Designing a small helical binder for an SRPBCC family protein

How can a small protein hold on to a surface made of exposed backbone, small or greasy side chains and a few flexible arginines? Nonpolar patches need covering, while any polar group that loses its water needs a new partner. That was the problem posed by this site, formed from loops, a helix and a little strand, on an SRPBCC family protein from Myxococcota. Every structure and binding outcome described here was computed rather than measured.

The target sequence: MKTQAHILLEESFGVPPEVLFAALADHEGMSAWMGARVRVVAGPADGGVGTLRRVHARGLSFDEEVTYFDPPRRMVYRIVRGVPLVRFHRGEILVEPWGETGSRLTWDILLDARLPGVARAIAAGLEPQLRAGLSNLRAQLAAAAA

The starting binder, 82 residues long: SITKEEVLQKVDFIKQILKEGIEKASGETAKILRKLQSSLEKFVEKYLDDDDDDDDDEFESLDDIYDFLSKLTKVVEPLISQ

In silico complex, binder last:
Amino acid sequence: MKTQAHILLEESFGVPPEVLFAALADHEGMSAWMGARVRVVAGPADGGVGTLRRVHARGLSFDEEVTYFDPPRRMVYRIVRGVPLVRFHRGEILVEPWGETGSRLTWDILLDARLPGVARAIAAGLEPQLRAGLSNLRAQLAAAAA
Amino acid sequence: SITKEEVLQKVDFIKQILKEGIEKASGETAKILRKLQSSLEKFVEKYLDDDDDDDDDEFESLDDIYDFLSKLTKVVEPLISQ
Repeated sequence: MKTQAHILLEESFGVPPEVLFAALADHEGMSAWMGARVRVVAGPADGGVGTLRRVHARGLSFDEEVTYFDPPRRMVYRIVRGVPLVRFHRGEILVEPWGETGSRLTWDILLDARLPGVARAIAAGLEPQLRAGLSNLRAQLAAAAA
Repeated sequence: SITKEEVLQKVDFIKQILKEGIEKASGETAKILRKLQSSLEKFVEKYLDDDDDDDDDEFESLDDIYDFLSKLTKVVEPLISQ
């Protein structure tokens, strides 16, 4: 299936993979750096598979479900409710060791939407938000390490 | 409940912000906004220009259409404010 829109972010961090992944998998903690409010509605204590998280951003509200969880390396999630414009969504976070002491994030988001142009519009608005969020996260992690 | 007039007012609002956004934008953003403009025009022709209230199985009521358009507005607004 050919995807209408694709966001791919590849960024390095000065913390080990375990530290980066823990921050990315801290669903409610994401509220501090992403510019969104995130609340865990249901799911296992470790935030893994089956976690349902409710996100409020830019006047939209939607639910995401974690469908794959392999700390400290990989998490996959999808929108399950709240965005009727979206036909298909898959978010994937991959964390790998980088250099001697760092880590590298690959954040891969696929989107298809019902109306032509909507998926690309969503991606165009979302990508800058994610980049700004990752900049905030980098600063947060750097401060905690000091 | 939402009236047809309220739905059409929402359409007009989205058309206006798309028009203004296209005038300011360049490159890929302008291309996306023009595609959305075309998609909105086709949506209106398909679902709102027919006096038959059963516009499509996918939209059961004017409330559903209005909700859809409200969310579309939230998708468009970031593109024209940046």

The binder met the site mainly through its second and third helices. Each step made several substitutions in the working design, the best binder so far, and was judged against it.

Step 1. Once the third helix took arginine in place of Phe68, histidine in place of Leu72 and phenylalanine in place of Leu79, the binder was predicted to hold the target far more loosely. No reliable complex emerged. Phe68 and Leu72 had covered target Leu85, and Leu79 had met target Ala121 and Ala124. Putting charged or polar groups against that leucine was plausibly costly. The starting design stayed.

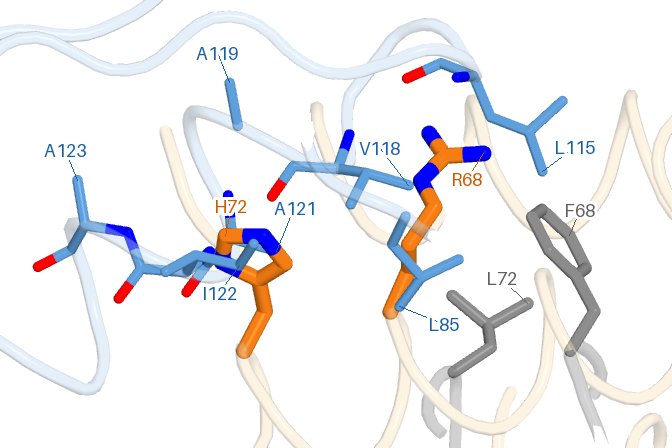
Arg68 and His72 laid onto the earlier pose near target Leu85 and Leu115, with old side chains gray, new ones orange and target residues blue. In every panel, a dashed line is a polar contact in that particular model; the text counts only contacts that most of the models share.

Step 2. As I read the prediction, phenylalanine in place of Lys35, leucine in place of Phe68 and serine in place of Lys71 were a large loss for binding. Position 35, in the second helix, left target Pro116 and Gly117 for Met1. Leu68 traded target Leu115 for Arg114, and Ser71 fell short of target Leu60. Binder Lys74 gained a hydrogen bond to the backbone of target Gly59, evidently too little compensation, and the set was dropped.

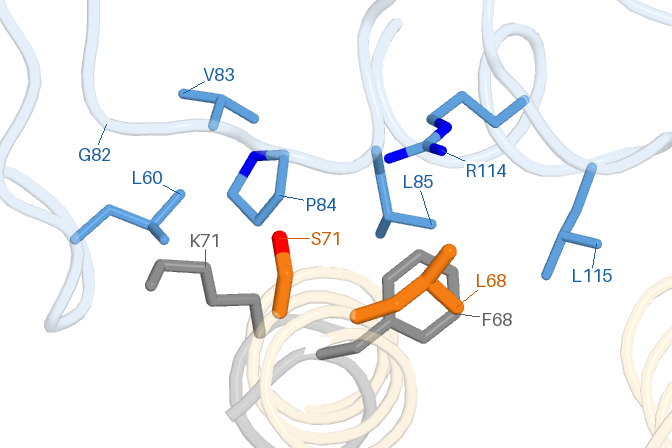
Ser71 and Leu68 with target Leu60, Pro84, Leu85, Arg114 and Leu115.

Step 3. With glutamate in place of Ile32, tryptophan in place of Glu58 and tyrosine in place of Pro78, the computed outcome for engagement of the target was a large loss. The binder found no convincing placement. Ile32 had rested on target Arg120 and Ala121, and Pro78 on target Arg58, while Glu58, in a binder loop, had formed a salt bridge with target Arg114. Losing both a nonpolar contact and a charge pair may explain why this set fell away.

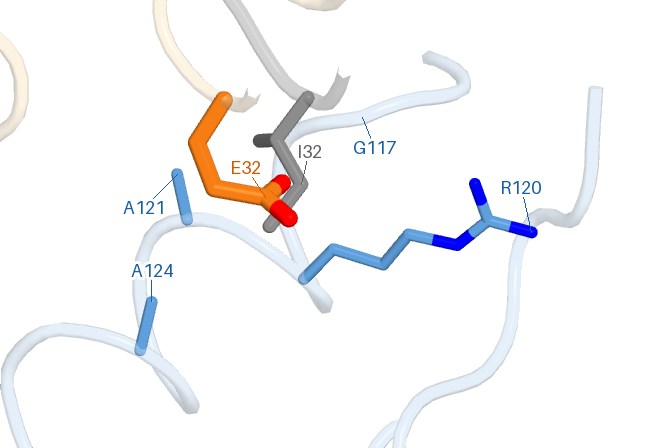
Glu32 with target Gly117, Arg120, Ala121 and Ala124.

Step 4. Once lysine went in place of Leu36, leucine in place of Tyr47 and methionine in place of Leu72, predicted binding became much weaker. No pose could be trusted, and nothing was kept. Tyr47 had only grazed target Arg114, and methionine preserved the greasy character of position 72. I suspected Lys36 most, because the leucine had lain against target Gly117, Val118 and Ala121, which offer no counter-charge.

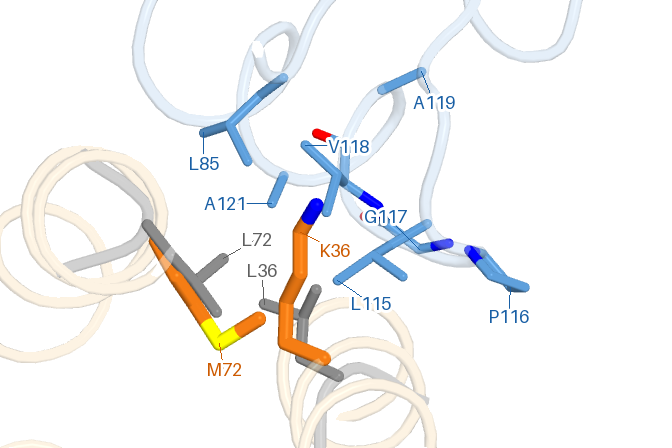
Lys36 and Met72 laid onto the earlier pose near target Leu85, Gly117, Val118 and Ala121.

Step 5. To my eye, proline in place of Ile32, alanine in place of Leu36 and glutamate in place of Pro78 amounted to a large predicted loss. The model could not settle on a complex. Proline lacks the backbone NH that a helix needs, and alanine would cover less of target Val118 and Ala121. Any attraction between Glu78 and target Arg58 did not save the variant.

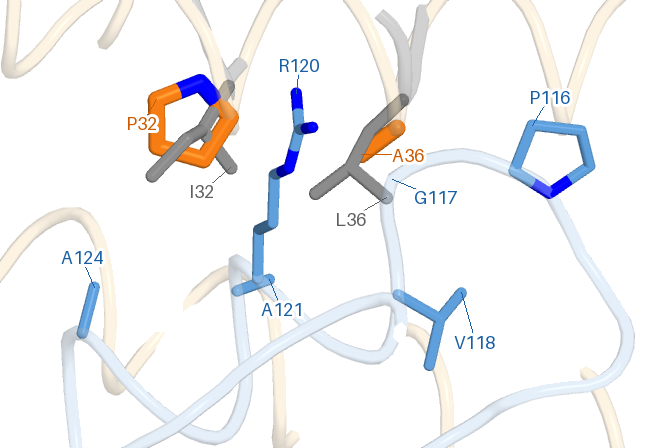
Ala36 and Pro32 laid onto the earlier pose near target Val118, Arg120 and Ala121.

Step 6. With aspartate in place of Glu58 and asparagine in place of both Lys71 and Pro78, the computed outcome for engagement was an improvement. Asp58 kept the salt bridge to target Arg114. Asn71 gave up target Leu60 but lay along Val83, Pro84 and Leu85. Asn78 added hydrogen bonds with target Arg58, including to its backbone, where proline had only made contact. That polar pairing was a plausible source of the gain, though it was not tested alone. This variant became the working design.

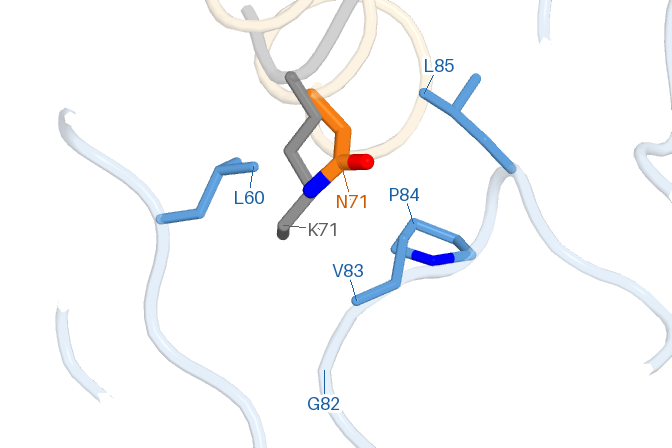
Asn71 with target Leu60, Val83, Pro84 and Leu85.

Step 7. Once the binder carried serine in place of Leu36, tyrosine in place of Phe68 and arginine in place of Lys74, it was expected to bind far more loosely. With no credible pose, the set was discarded. Serine would remove nonpolar cover from target Gly117 and Val118, and tyrosine would bring a hydroxyl toward the Pro84, Leu85 and Leu115 patch. Arginine kept the charge of Lys74 beside target Gly59 and Leu60, and looked the mildest change.

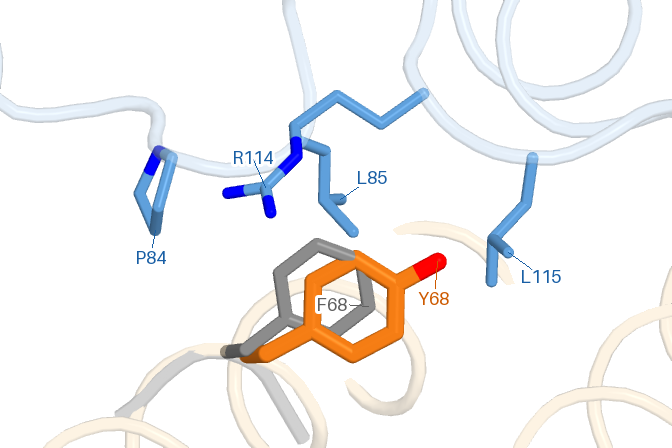
Tyr68 laid onto the earlier pose near target Pro84, Leu85, Arg114 and Leu115.

Step 8. The way I saw it, glutamine in place of Phe59, phenylalanine in place of Leu72 and valine in place of Asn78 were a heavy loss for modelled binding. The complex was too uncertain to inspect. Valine's side chain cannot hydrogen-bond to the backbone of target Arg58, and the loop residue Phe59 had leaned on target Arg114. A ring at position 72 may also have crowded the interface. None was retained.

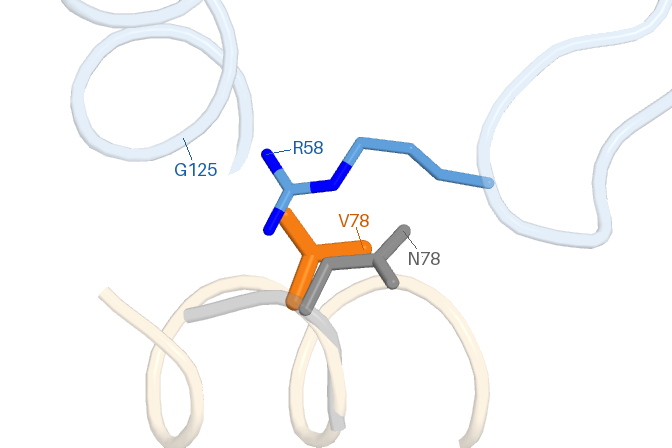
Val78 laid onto the earlier pose near target Arg58 and Gly125.

Step 9. With arginine in place of Glu28, histidine in place of Ile32 and methionine in place of Leu72, the predicted outcome for engagement was a loss. Reversing the charge at position 28 removed a salt bridge with target Arg120. His32 still met Arg120 but traded target Ala121 for Ala124, and the binder's second helix lost contacts with target Pro116 and Gly117. Met72 reached target Leu85, apparently not enough to offset this, so the working design stood.

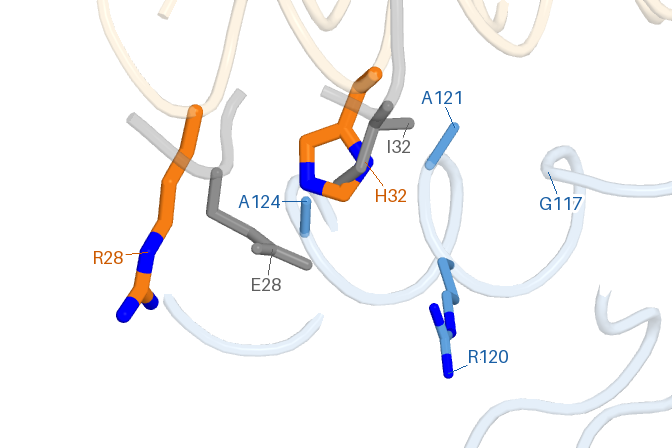
His32 and Arg28 with target Gly117, Arg120, Ala121 and Ala124.

Step 10. Once isoleucine went in place of Lys74, phenylalanine in place of Leu79 and leucine in place of Gln82, the binder was predicted to hold the target more tightly. Ile74 covered target Gly59 and Leu60 as lysine had, without the charge. Phe79 reached target Ala124 as well as Ala121. Leu82, at the binder's tail, exchanged a hydrogen bond to the backbone of Ala124 for nonpolar contact with it and Gly125. Better burial of greasy surface was the likely benefit, and all three were carried forward.

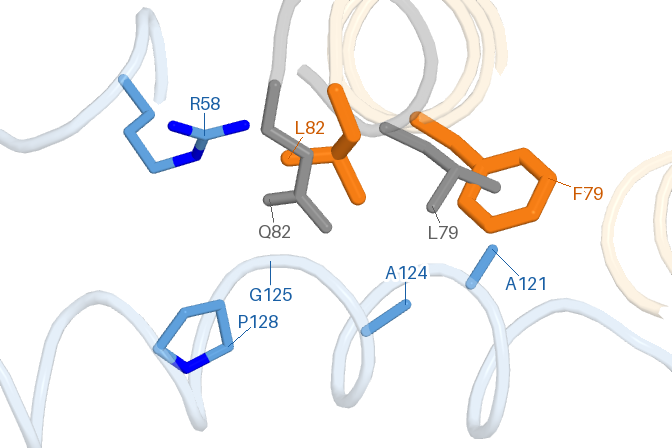
Leu82 and Phe79 with target Ala121, Ala124 and Gly125.

Step 11. By my reading, valine in place of Ile2, glycine in place of Ser39 and tyrosine in place of Leu62 were a non-event for predicted binding. Positions 2 and 62 made no lasting target contact before or after. Gly39 gave up serine's hydrogen bond to the backbone of target Pro116, suggesting that this bond was dispensable. The working design was unchanged.

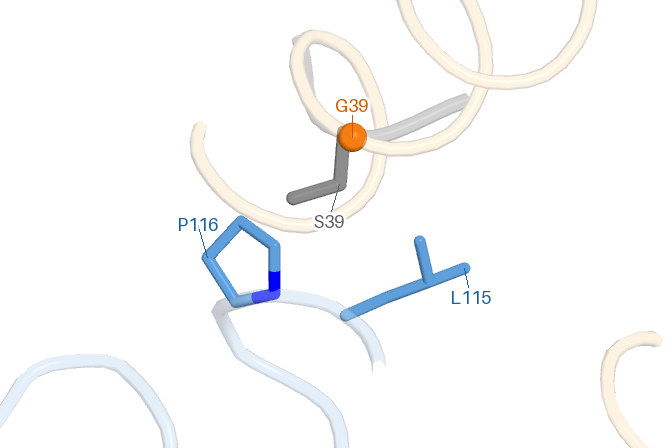
Gly39 with target Leu115 and Pro116.

Step 12. With valine in place of Lys35, leucine in place of Phe79 and glutamine in place of Leu82, the computed outcome for engagement was essentially no change. Val35 met target Pro116 and Gly117 just as lysine had, so the charge seemed unnecessary. The other substitutions reversed part of step 10 and thinned contact with target Ala124 and Gly125. That hinted that Ile74 had mattered most there, unless Val35 masked a loss here. The variant was not adopted.

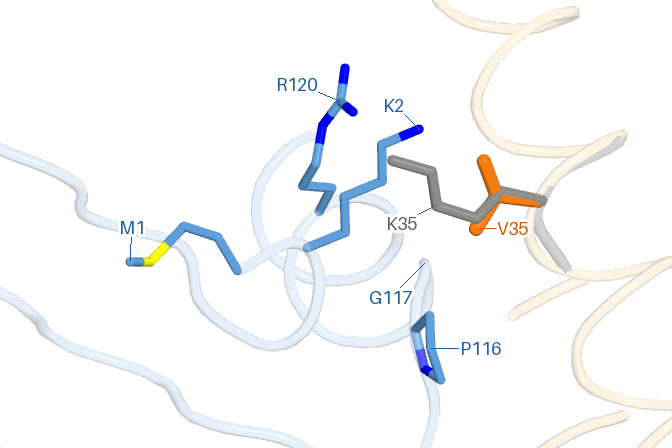
Val35 with target Pro116, Gly117 and Arg120.

Step 13. Once tyrosine stood in place of Ser39, Phe68 and Ile74, the binder was expected to bind more loosely. It took a different pose. Tyr39 moved to target Pro84 and Leu85, while Tyr68 lost Leu85, Arg114 and Leu115. Tyr74 hydrogen-bonded to the backbone of target Leu126, but the added bulk probably disrupted the original fit. The set was left behind.

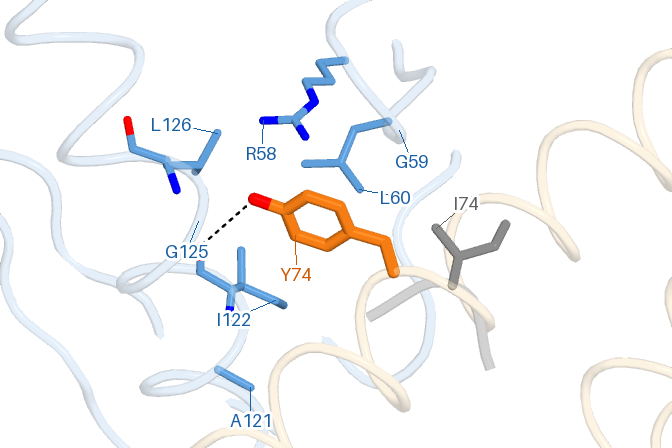
Tyr74 with target Gly59, Leu60, Gly125 and Leu126.

Step 14. As I saw it, methionine in place of Phe68, threonine in place of Asn71 and methionine in place of Ile74 were a loss for modelled binding. Thr71 and Met74 kept their predecessors' partners, but Met68 held only target Leu85, and binder Val75 lost that same leucine. Flexible methionines may have covered these patches less well than the stiffer side chains, which stayed.

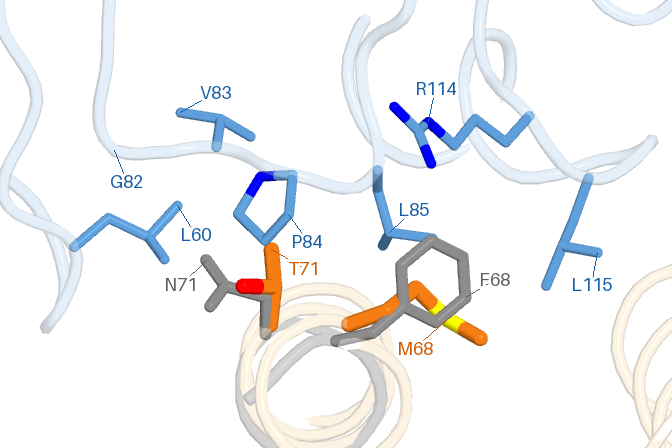
Thr71 and Met68 with target Pro84, Leu85, Arg114 and Leu115.

Step 15. With isoleucine in place of Leu36, glycine in place of Ser39 and leucine in place of Phe68, the predicted outcome for engagement was little change. Ile36 still covered target Gly117 and Val118. Leu68 kept target Pro84 and Leu85 while losing Arg114 and Leu115, so an aromatic ring appeared optional. This shifted suspicion in step 2 toward Phe35 or Ser71, although the surrounding sequence differed. The working design remained.

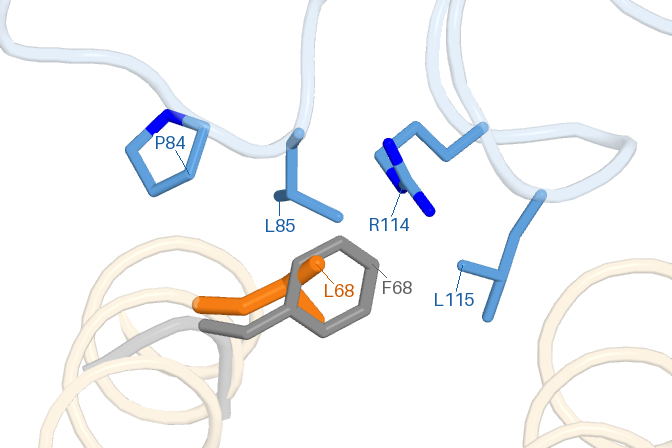
Leu68 with target Pro84, Leu85, Arg114 and Leu115.

Step 16. Once tryptophan went in place of both Phe68 and Phe79, with phenylalanine in place of Leu82, predicted binding became far looser. Trp68 kept most of its position's partners. Trp79 left target Ala121 and Ala124 for a broad area around Arg58, Leu60, Ile122 and Gly125, with hydrogen bonds to target backbone, while Phe82 lost steady contact. Such extensive contacts did not explain the result, and the set was dropped.

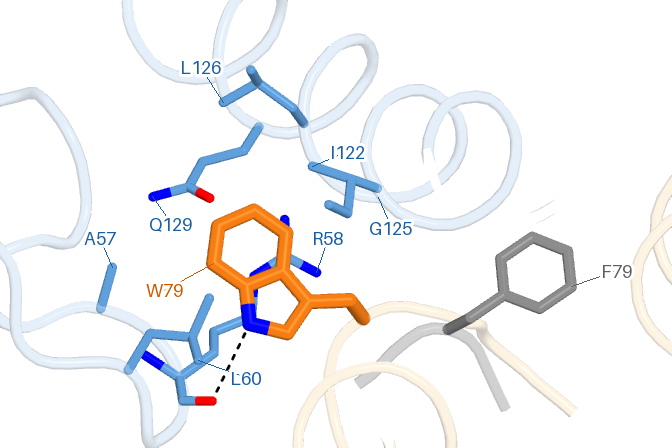
Trp79 with target Arg58, Leu60, Ile122 and Gly125, the old binder laid onto the new pose.

Step 17. In my view, glutamine in place of Ile32, leucine in place of Ser39 and proline in place of Phe68 were a large predicted loss. No dependable pose remained. Proline probably distorted the third helix while uncovering target Pro84 and Leu85. Glutamine made position 32 polar, and leucine may have crowded target Pro116. None was kept.

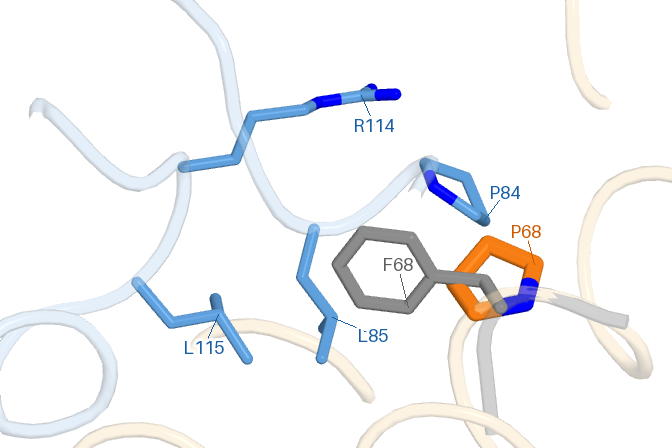
Pro68 laid onto the earlier pose near target Pro84, Leu85, Arg114 and Leu115.

The best design was the one from step 10, carrying Asp58, Asn71, Ile74, Asn78, Phe79 and Leu82. It was predicted to bind far better than the start, with a confidently modelled interface.

Its sequence: SITKEEVLQKVDFIKQILKEGIEKASGETAKILRKLQSSLEKFVEKYLDDDDDDDDDDFESLDDIYDFLSNLTIVVENFISL

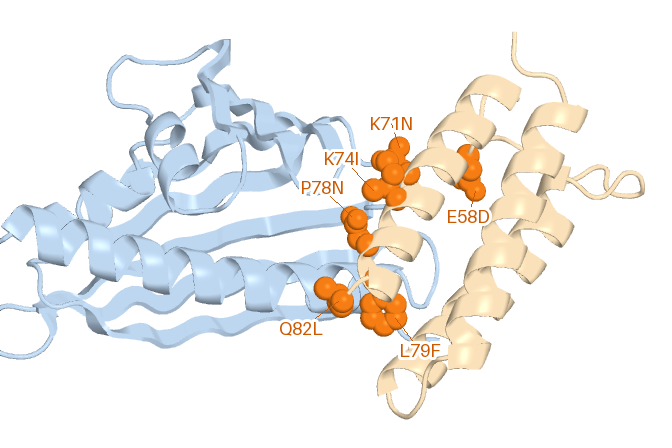
The whole final complex, with the target pale blue, the binder pale orange and side chains that differ from the start as orange spheres.

The predictions favored well-fitted nonpolar side chains on both contacting helices. On the second, Ile32 covered target Arg120 and Ala121, and leucine or isoleucine at 36 covered target Gly117 and Val118. Position 35 accepted lysine or valine, and 39 accepted serine or glycine. On the third, phenylalanine or leucine at 68, with Asn71, Leu72 and Val75, surrounded target Leu85, while Ile74 covered target Gly59 and Leu60. Phe79 and Leu82 extended the contact along the target's helix, though leucine and glutamine were tolerated there.

The favored polar groups had specific partners: binder Asn78 with the backbone of target Arg58, and acidic residues at binder positions 28 and 58 near target Arg120 and Arg114. The predictions disfavored variants with polar or charged residues at 32 and 36, prolines within the helices, or oversized rings at the interface. Because substitutions always came in groups, each of these preferences remained an inference.